# A nanobody against a bacterial cupin

Our target is a bacterial cupin domain-containing protein, and the sequence may represent just one domain of it. The site is a stretch of β-strands and the loops beside them.

Target sequence: MTFEPCSRSDWHTHPLGQTLIVTSGCGLHQRWGGAIEEIRLGDVVTVGPDEKHWHGAAPTTAMTHIAIQEALDGRAVDWLEKVSDEQYEGERAAASADDE

Starting nanobody: QVQLQESGGGLVQAGGSLRLSCAASGRTEGIVFHGWFRKAPGKEREFVAAIIFDLDIIYYADSVKGRFAFSRDNAKNTVYLQMNSLKPEDTAVYYCVATIEEDEEDGGTELYNYWGQGTQVTVSS

Structure prediction before any mutation:
């Protein structure tokens, strides 16, 4: 899966969890209620069952990852609401991004 | 279209060793990820170790670093997990997983996860 710069998934959950392995670029990941975290080549991110989260590319760099999840009764993901621009530009673990 | 055949599980005393094998067969040309997850009673499924083929990088979970050694045989499309210094906490069903990158231009790449049946590893105290 490749995300173009600034693009991102909707908020979502996985009934049996998800593991992301970043293979290129720089991405962003946020658990509901947490800070936005950068994820880079070689990083492994694990989210638990029904844990609400999103992931995507950083503003300036595309991101590619492999996603590993299981289906429960044919269902591997539950898509929720879109990630707003305000949420995407929210509190980062590393820095306050504000420009523009 | 990919089948995964696991072997090597069993019962072992704490401090012992086991070696798991997972052979992929079928349409294996597109494998980009091959590795191991485990599911212990009362716990969520946990990543253990894997290789990403294009990067030639082996990833380990922190809980197994230094005790487990991952290897592969590309000619046989087989990966191995050498599990040393086993602890009762390593008791779980170990699942092999392969991720296959699809082929043609229906919009680029599609990735499919294939899971093995699992092999039980039991570590007694």

Residues are numbered sequentially along each chain, with no antibody scheme. Every structure and binding effect here comes from computation, and none has been measured.

On the target's strands, Ile21, Val44, Ile66 and Ile68 offer hydrophobic side chains, joined by Thr19 and Thr23. Its loops contribute Pro49, Gln69 and Glu70. Every swap is in the nanobody, and each design is built on and compared with the best so far, the incumbent.

## 1. Positions 55 and 59

We begin in CDR2, with phenylalanine in place of Leu55 and aspartate in place of Tyr59. The pair is predicted to diminish binding.

In the starting design, Leu55 rests on target Thr23, and Tyr59 covers target Ile21 and Gly42. The variant has no reliable pose, so its contacts are unknown. A charge beside Ile21 could be costly, though the larger residue at 55 may also matter.

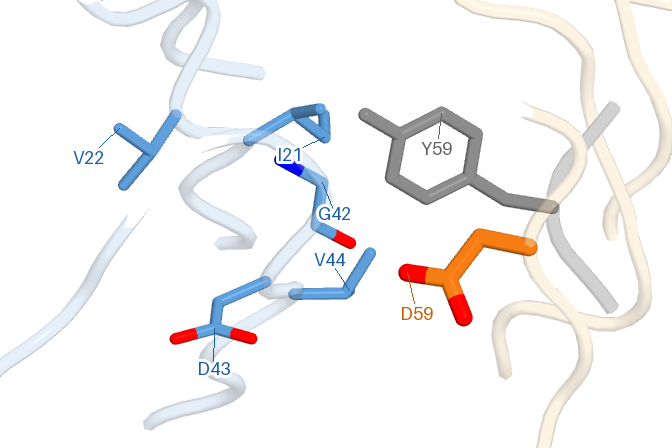
Aspartate in place of Tyr59 near target Ile21, Gly42 and Val44, with the old side chain gray, the new one orange and target residues blue. These views use one predicted model apiece and draw its polar contacts as dashes; some don't hold up in repeat predictions, and the text doesn't count them.

## 2. Positions 33, 52, 55 and 97

Now take arginine in place of Phe33, glutamate in place of Ile52, tyrosine in place of Leu55 and isoleucine in place of Val97. The modelled interface deteriorates.

Phe33, in CDR1, spans target Ile21, Ile66 and Ile68. Ile52 meets target Thr23 and Ile66, and Val97 meets target Ile68. Charges shed water reluctantly, and bringing two to this greasy surface may explain why no convincing pose emerges. We keep the start.

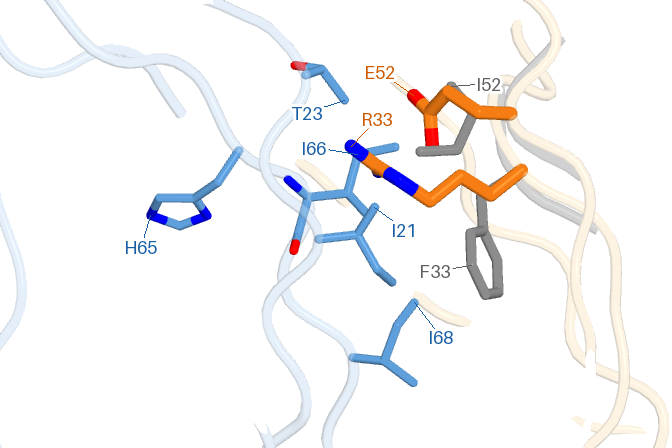
Arginine at 33 and glutamate at 52, laid onto the earlier pose near target Ile21, Thr23, Ile66 and Ile68.

## 3. Positions 33 and 97

With leucine in place of Phe33 and tyrosine in place of Val97, predicted binding is about unchanged.

Leucine keeps target Ile66 and Ile68 but misses Ile21, while tyrosine takes over valine's contact with Ile68. The binder's Asn113 loses its contact with target Ile68 and its hydrogen bond to the Gln69 backbone. The incumbent stays, but a ring at 33 appears dispensable.

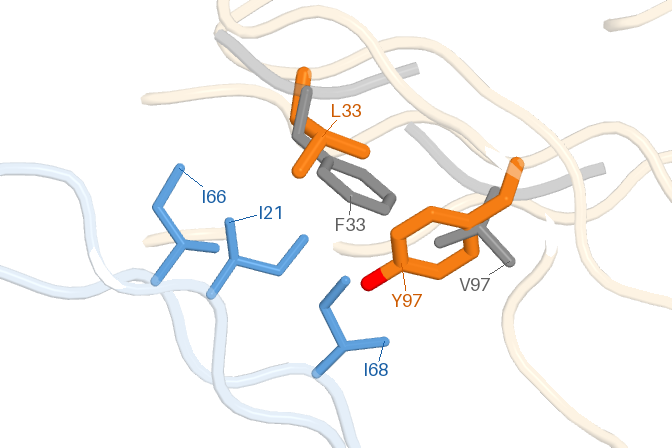
Leucine at 33 and tyrosine at 97, with target Ile21, Ile66 and Ile68.

## 4. Positions 52 and 57

Next comes valine in place of Ile52, with arginine in place of Ile57. This is computed to be favorable, and becomes the incumbent.

Valine, one carbon smaller, still reaches target Thr23 and Ile66. Ile57 had no lasting contact, and arginine only grazes target Gly42. These small differences don't explain the gain, and we cannot credit either swap alone.

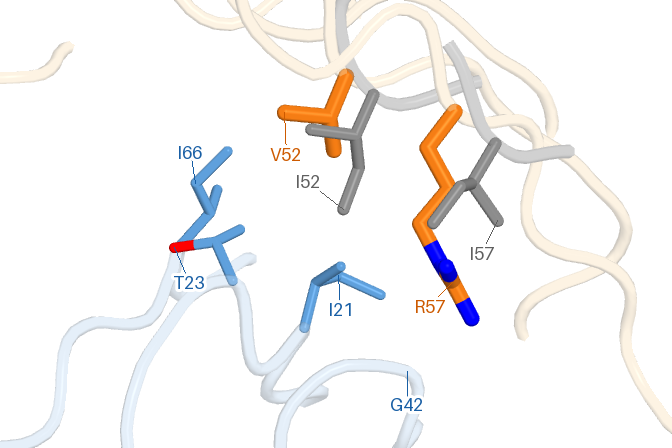
Valine at 52 and arginine at 57, with target Ile21, Thr23, Gly42 and Ile66.

## 5. Positions 33 and 59

Tyrosine in place of Phe33 and valine in place of Tyr59 make the nanobody far less likely to bind, by the model.

In the incumbent, Tyr59 lies against target Ile21, Gly42 and Val44 and hydrogen-bonds to the Val22 backbone. Valine has neither that reach nor a hydroxyl. Position 33, meanwhile, brings a hydroxyl toward the target's isoleucines. Either could account for the uncertain pose.

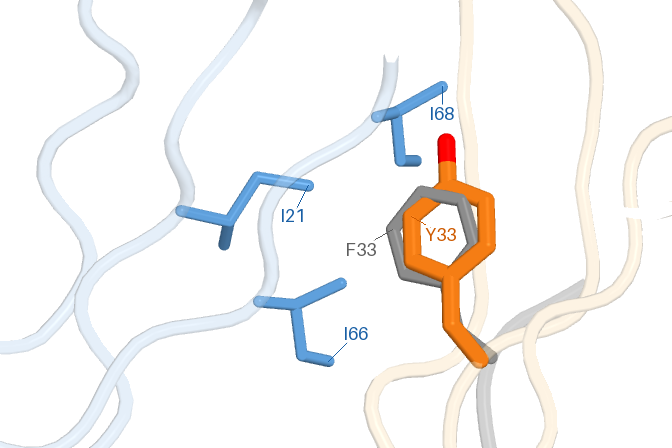
Tyrosine at 33, with target Ile21, Ile66 and Ile68.

## 6. Positions 55 and 59

Here we have threonine in place of Leu55 and asparagine in place of Tyr59. The combination is computed to be unfavorable.

The model cannot place this variant with confidence. Both side chains become smaller and more polar, which probably leaves target Thr23 and Ile21 less well covered.

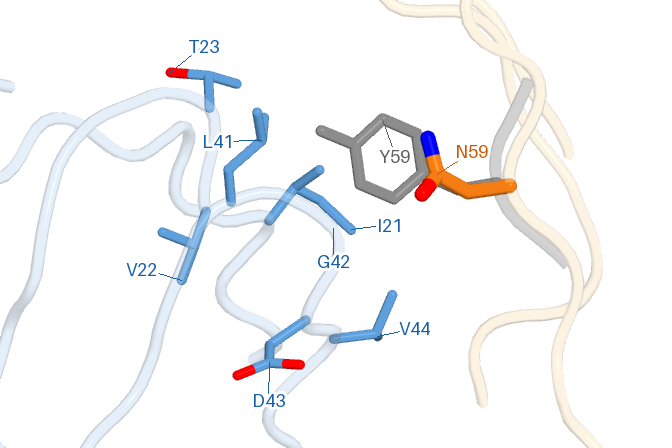
Asparagine at 59, laid onto the earlier pose near target Ile21, Val22, Gly42 and Val44.

## 7. Positions 33 and 55

Consider tryptophan in place of Phe33 and serine in place of Leu55. The modelled interface deteriorates sharply.

Tryptophan may crowd the target isoleucines that Phe33 touches, while serine offers little surface to target Thr23. Without a trustworthy pose, we cannot separate these possibilities.

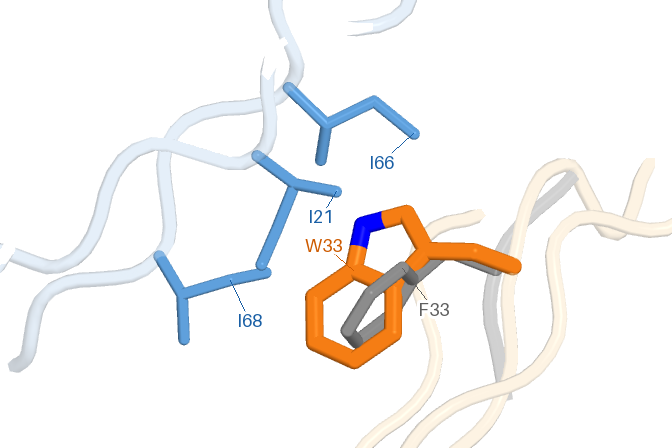
Tryptophan at 33, laid onto the earlier pose near target Ile21, Ile66 and Ile68.

## 8. Positions 57, 59, 111 and 113

This design has leucine in place of both Arg57 and Tyr59, isoleucine in place of Leu111 and alanine in place of Asn113. It is predicted to diminish binding greatly.

In the incumbent's CDR3, Leu111 brushes target Met1 and Asn113 leans on target Ile68. None of the new side chains can form a hydrogen bond, and no clear pose remains. Hydrophobicity alone seems insufficient.

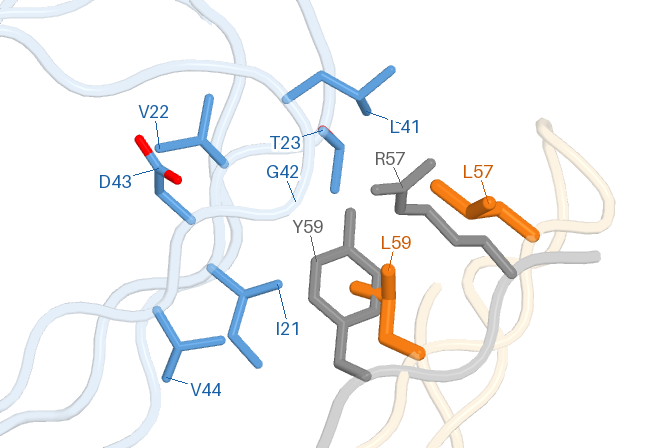
Leucines at 57 and 59, with target Ile21, Val22, Gly42 and Val44.

## 9. Positions 33 and 57

Tyrosine in place of Phe33, this time with lysine in place of Arg57, is computed to be strongly unfavorable.

Again the pose is unresolved. Lysine preserves the charge at a position that only skims target Gly42, so suspicion falls on the hydroxyl at 33, shared with design 5. That remains an inference, since neither design isolates it.

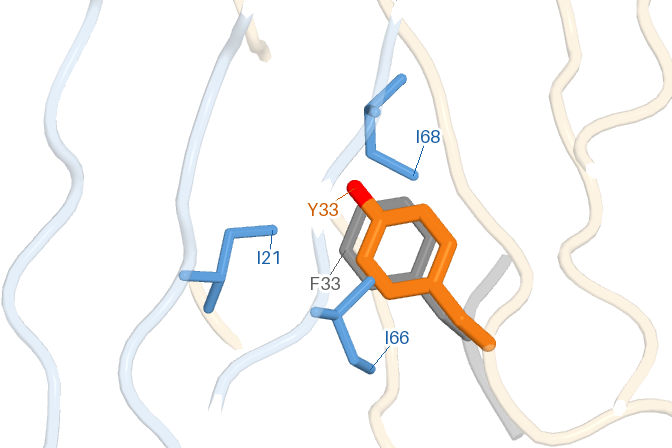
Tyrosine at 33, beside target Ile21, Ile66 and Ile68.

## 10. Positions 52 and 55

With phenylalanine in place of Val52 and serine in place of Leu55, the design is much less likely to bind, by the model.

Both original residues meet target Thr23, and Val52 also meets Ile66. The variant finds no dependable fit. A ring may be too bulky where valine and isoleucine sit comfortably, or the loss of leucine may be responsible.

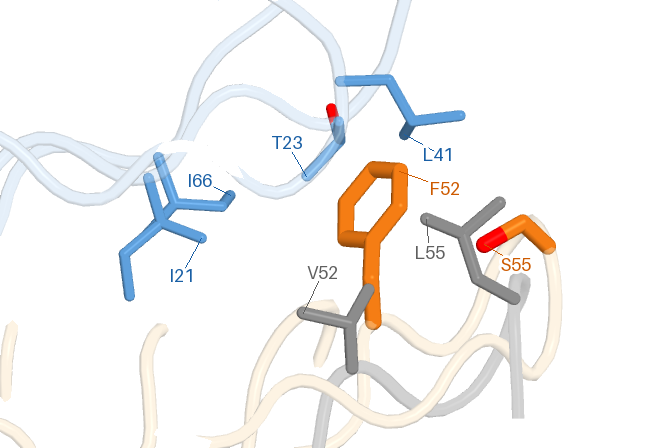
Phenylalanine at 52 and serine at 55, with target Ile21, Thr23, Leu41 and Ile66.

## 11. Positions 33, 57, 59 and 111

Now we see asparagine in place of both Phe33 and Arg57, serine in place of Tyr59 and tyrosine in place of Leu111. The modelled interface deteriorates severely.

Both rings that cover target Ile21 give way to small polar groups. Losing them together could explain the lack of a credible pose, although four swaps leave the cause open.

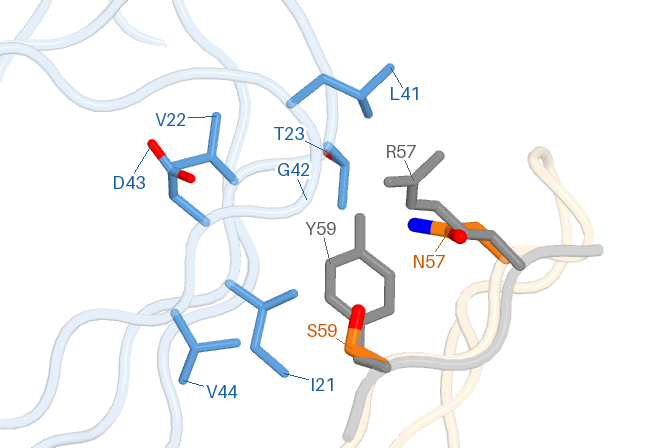
Serine at 59 and asparagine at 57, with target Ile21, Val22, Gly42 and Val44.

## 12. Positions 59 and 113

Histidine in place of Tyr59 and glycine in place of Asn113 are predicted to diminish binding steeply.

Histidine's shorter ring may miss the hydrogen bond to target Val22. Glycine removes the side chain beside target Ile68 and could loosen CDR3. The pose is too uncertain to check either idea.

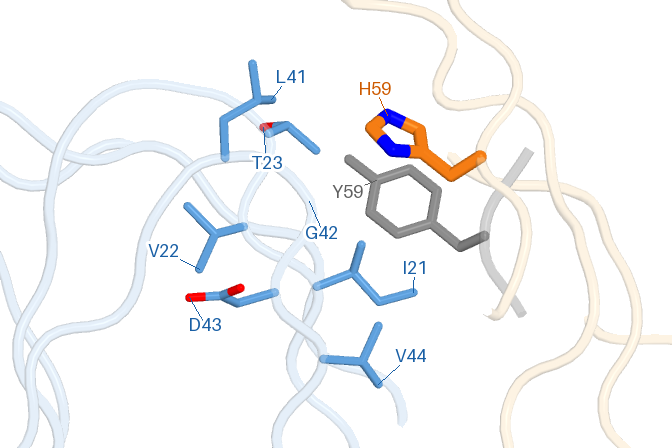
Histidine at 59, with target Ile21, Val22, Gly42 and Val44.

## 13. Positions 55, 59, 111 and 113

Take methionine in place of Leu55, phenylalanine in place of both Tyr59 and Asn113, and tyrosine in place of Leu111. The set is computed to be highly unfavorable.

Position 59 keeps its ring but loses its hydroxyl, and two new rings must fit in CDR3, near target Met1 and Ile68. Crowding is plausible, but there is no firm pose to inspect.

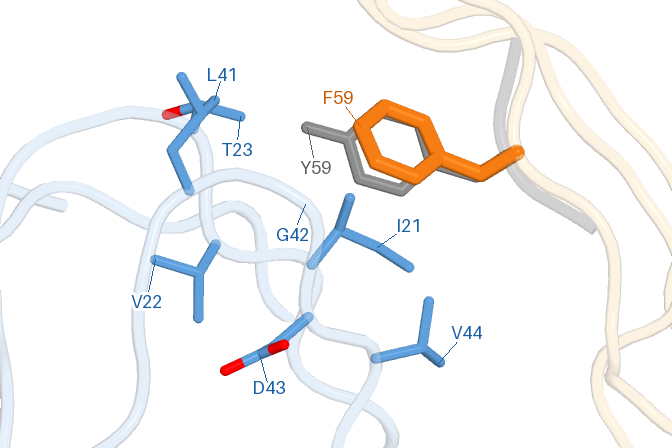
Phenylalanine at 59, laid onto the earlier pose near target Ile21, Val22, Gly42 and Val44.

## 14. Positions 59 and 111

With serine in place of Tyr59 and glutamate in place of Leu111, the modelled interface holds roughly level.

Serine gives up tyrosine's contacts, apart from a faint touch on target Val44. Glutamate, however, hydrogen-bonds to the backbone of target Met1 and Ala67 and lies against Ile66.

Neighbors shift too. Val52 trades target Thr23 and Ile66 for Ile21, which Phe47 lets go. Val32 gains target Ile66, and Leu55 gains target Leu41. Gains may be offsetting losses, so Tyr59 is not indispensable. The incumbent stands.

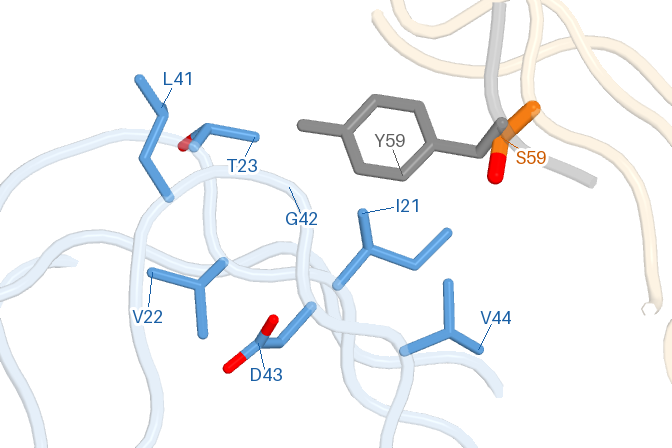
Serine at 59, with target Ile21, Val22, Gly42 and Val44.

## 15. Positions 99 and 111

Valine in place of Thr99, together with glutamate in place of Leu111, is predicted to boost binding. Both swaps carry forward.

Valine resembles threonine with a methyl where the hydroxyl was. It keeps target Ile66 and adds Ile68, which the binder's Asn113 releases. Glutamate again bonds to the backbone of target Met1 and Ala67, now with Tyr59 retained. Each swap seems to suit its surroundings, though their shares of the gain are unknown.

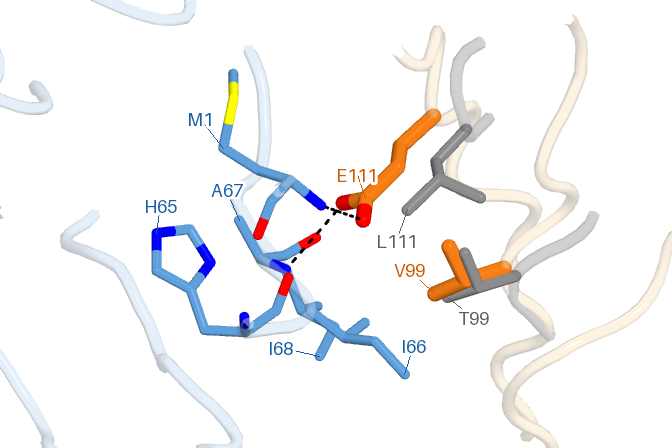
Glutamate at 111 and valine at 99, with target Met1, Ile66, Ala67 and Ile68.

## 16. Positions 30 and 103

Asparagine in place of Gly30 and glutamate in place of Asp103 are computed to be about neutral.

Neither position, in CDR1 and CDR3 respectively, holds a contact with the target before or after. That probably explains the indifference, and the incumbent remains.

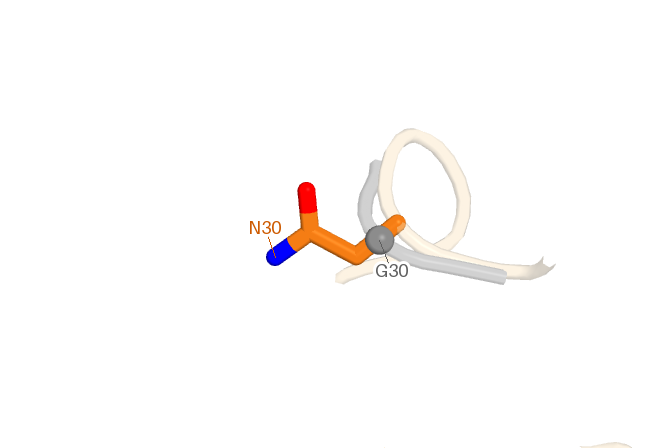
Asparagine at 30, with no target residue near enough to draw.

## 17. Positions 32, 33, 100 and 112

Here are isoleucine in place of Val32, glycine in place of Phe33, threonine in place of Ile100 and isoleucine in place of Tyr112. The design is more likely to bind, by the model, and takes over as incumbent.

Glycine abandons all of Phe33's contacts, but Ile32 settles against target Ile66, which valine only grazed. Positions 100 and 112 stay clear of the target. Val97 gains target Ile68, and Phe47 moves from target Ile21 to Thr19. Glu111 gains target Ile66 while losing its bond to Met1.

Removing the ring may let its neighbors fit more closely, but the credit belongs to the four swaps together.

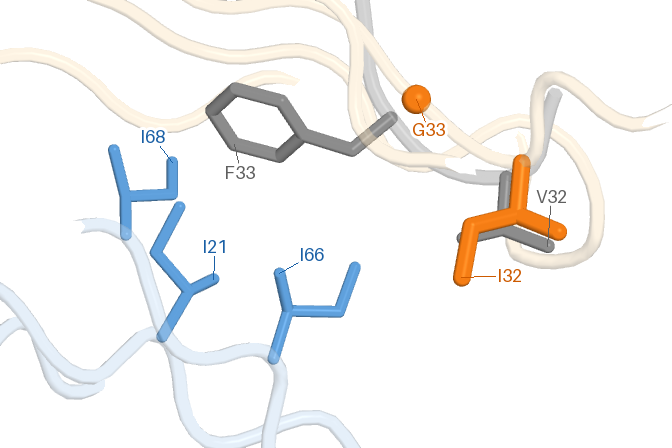
Glycine at 33 and isoleucine at 32, with target Ile21, Ile66 and Ile68.

## 18. Positions 55, 57, 97 and 113

We turn to phenylalanine in place of Leu55, lysine in place of Arg57, leucine in place of Val97 and threonine in place of Asn113. The modelled interface deteriorates greatly, and the swaps are dropped.

Phe55 still meets target Thr23, Lys57 skims Gly42, and Leu97 meets Ile68. Asn113 bonds to the backbone of target Ala67 and Gln69, whereas threonine keeps only Gln69. Val99 loses target Ile68, although Glu111 regains its bond to Met1. The losses may contribute, but hardly explain so large a fall.

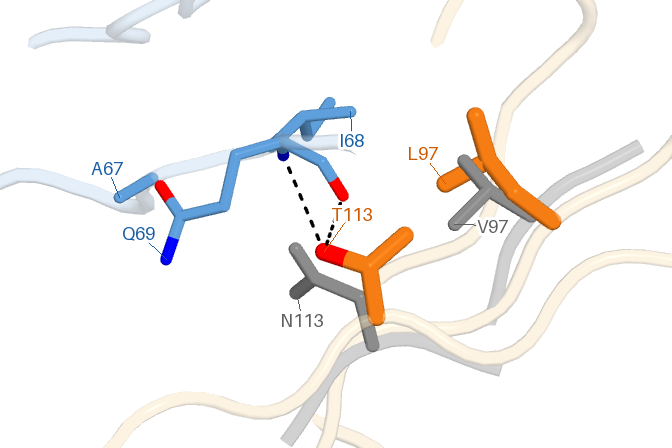
Threonine at 113 and leucine at 97, with target Ala67, Ile68 and Gln69.

## 19. Positions 30 and 34

With asparagine in place of Gly30 and methionine in place of His34, predicted binding hardly moves.

Old and new side chains alike make no persistent contact with the target, so these CDR1 swaps seem to have little to act on. We keep the incumbent.

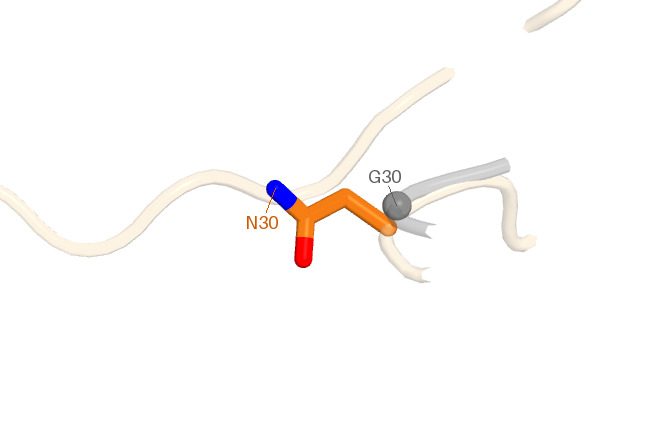
Asparagine at 30, too far from the target for any of its residues to appear.

## The best design

Design 17 is the best overall, carrying the swaps of designs 4 and 15 along with its own. It is computed to be far more favorable than the start, with moderate confidence in the interface.

Final sequence: QVQLQESGGGLVQAGGSLRLSCAASGRTEGIIGHGWFRKAPGKEREFVAAIVFDLDRIYYADSVKGRFAFSRDNAKNTVYLQMNSLKPEDTAVYYCVAVTEEDEEDGGTEEINYWGQGTQVTVSS

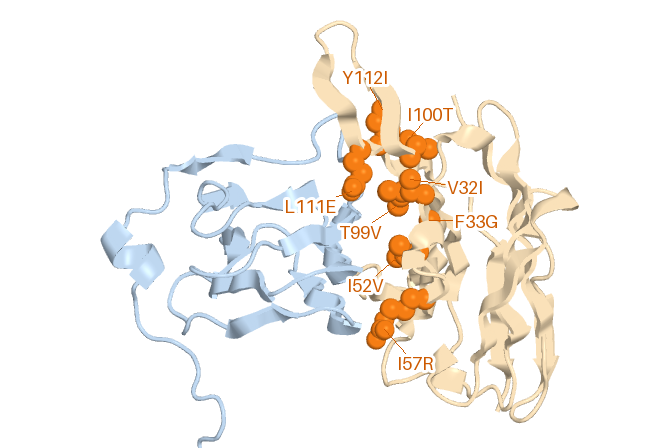
The final complex, with the target pale blue, the binder pale orange and side chains that differ from the start as orange spheres.

## What this target wants

The predictions favor modest aliphatic side chains over the target's isoleucines. The binder's Ile32, Val52 and Val99 meet target Ile66, while Val97 and Val99 meet Ile68. Val52 and Leu55 cover target Thr23. Tyrosine is favored at 59, where it spans target Ile21, Gly42 and Val44 and bonds to the Val22 backbone.

They also favor polar partners for the target's backbone: Glu111 for Ala67, and Asn113 for Ala67 and Gln69.

The framework, never varied here, completes the interface. Phe37 meets target Thr19 and Ile68, and Phe47 meets Thr19 and Val44. Trp115 lies on target Ile68 and bonds to the Gln69 backbone. Glu44 rests against target Pro49, and Arg45 forms a salt bridge with target Glu70.

The predictions discourage polar or larger side chains at 33, where glycine suffices alongside Ile32, and a charge or a ring at 52. Every design replacing Leu55 or Asn113 fares worse, and replacing Tyr59 breaks even only alongside Glu111. Because swaps always come in groups, these preferences are inferences about combinations.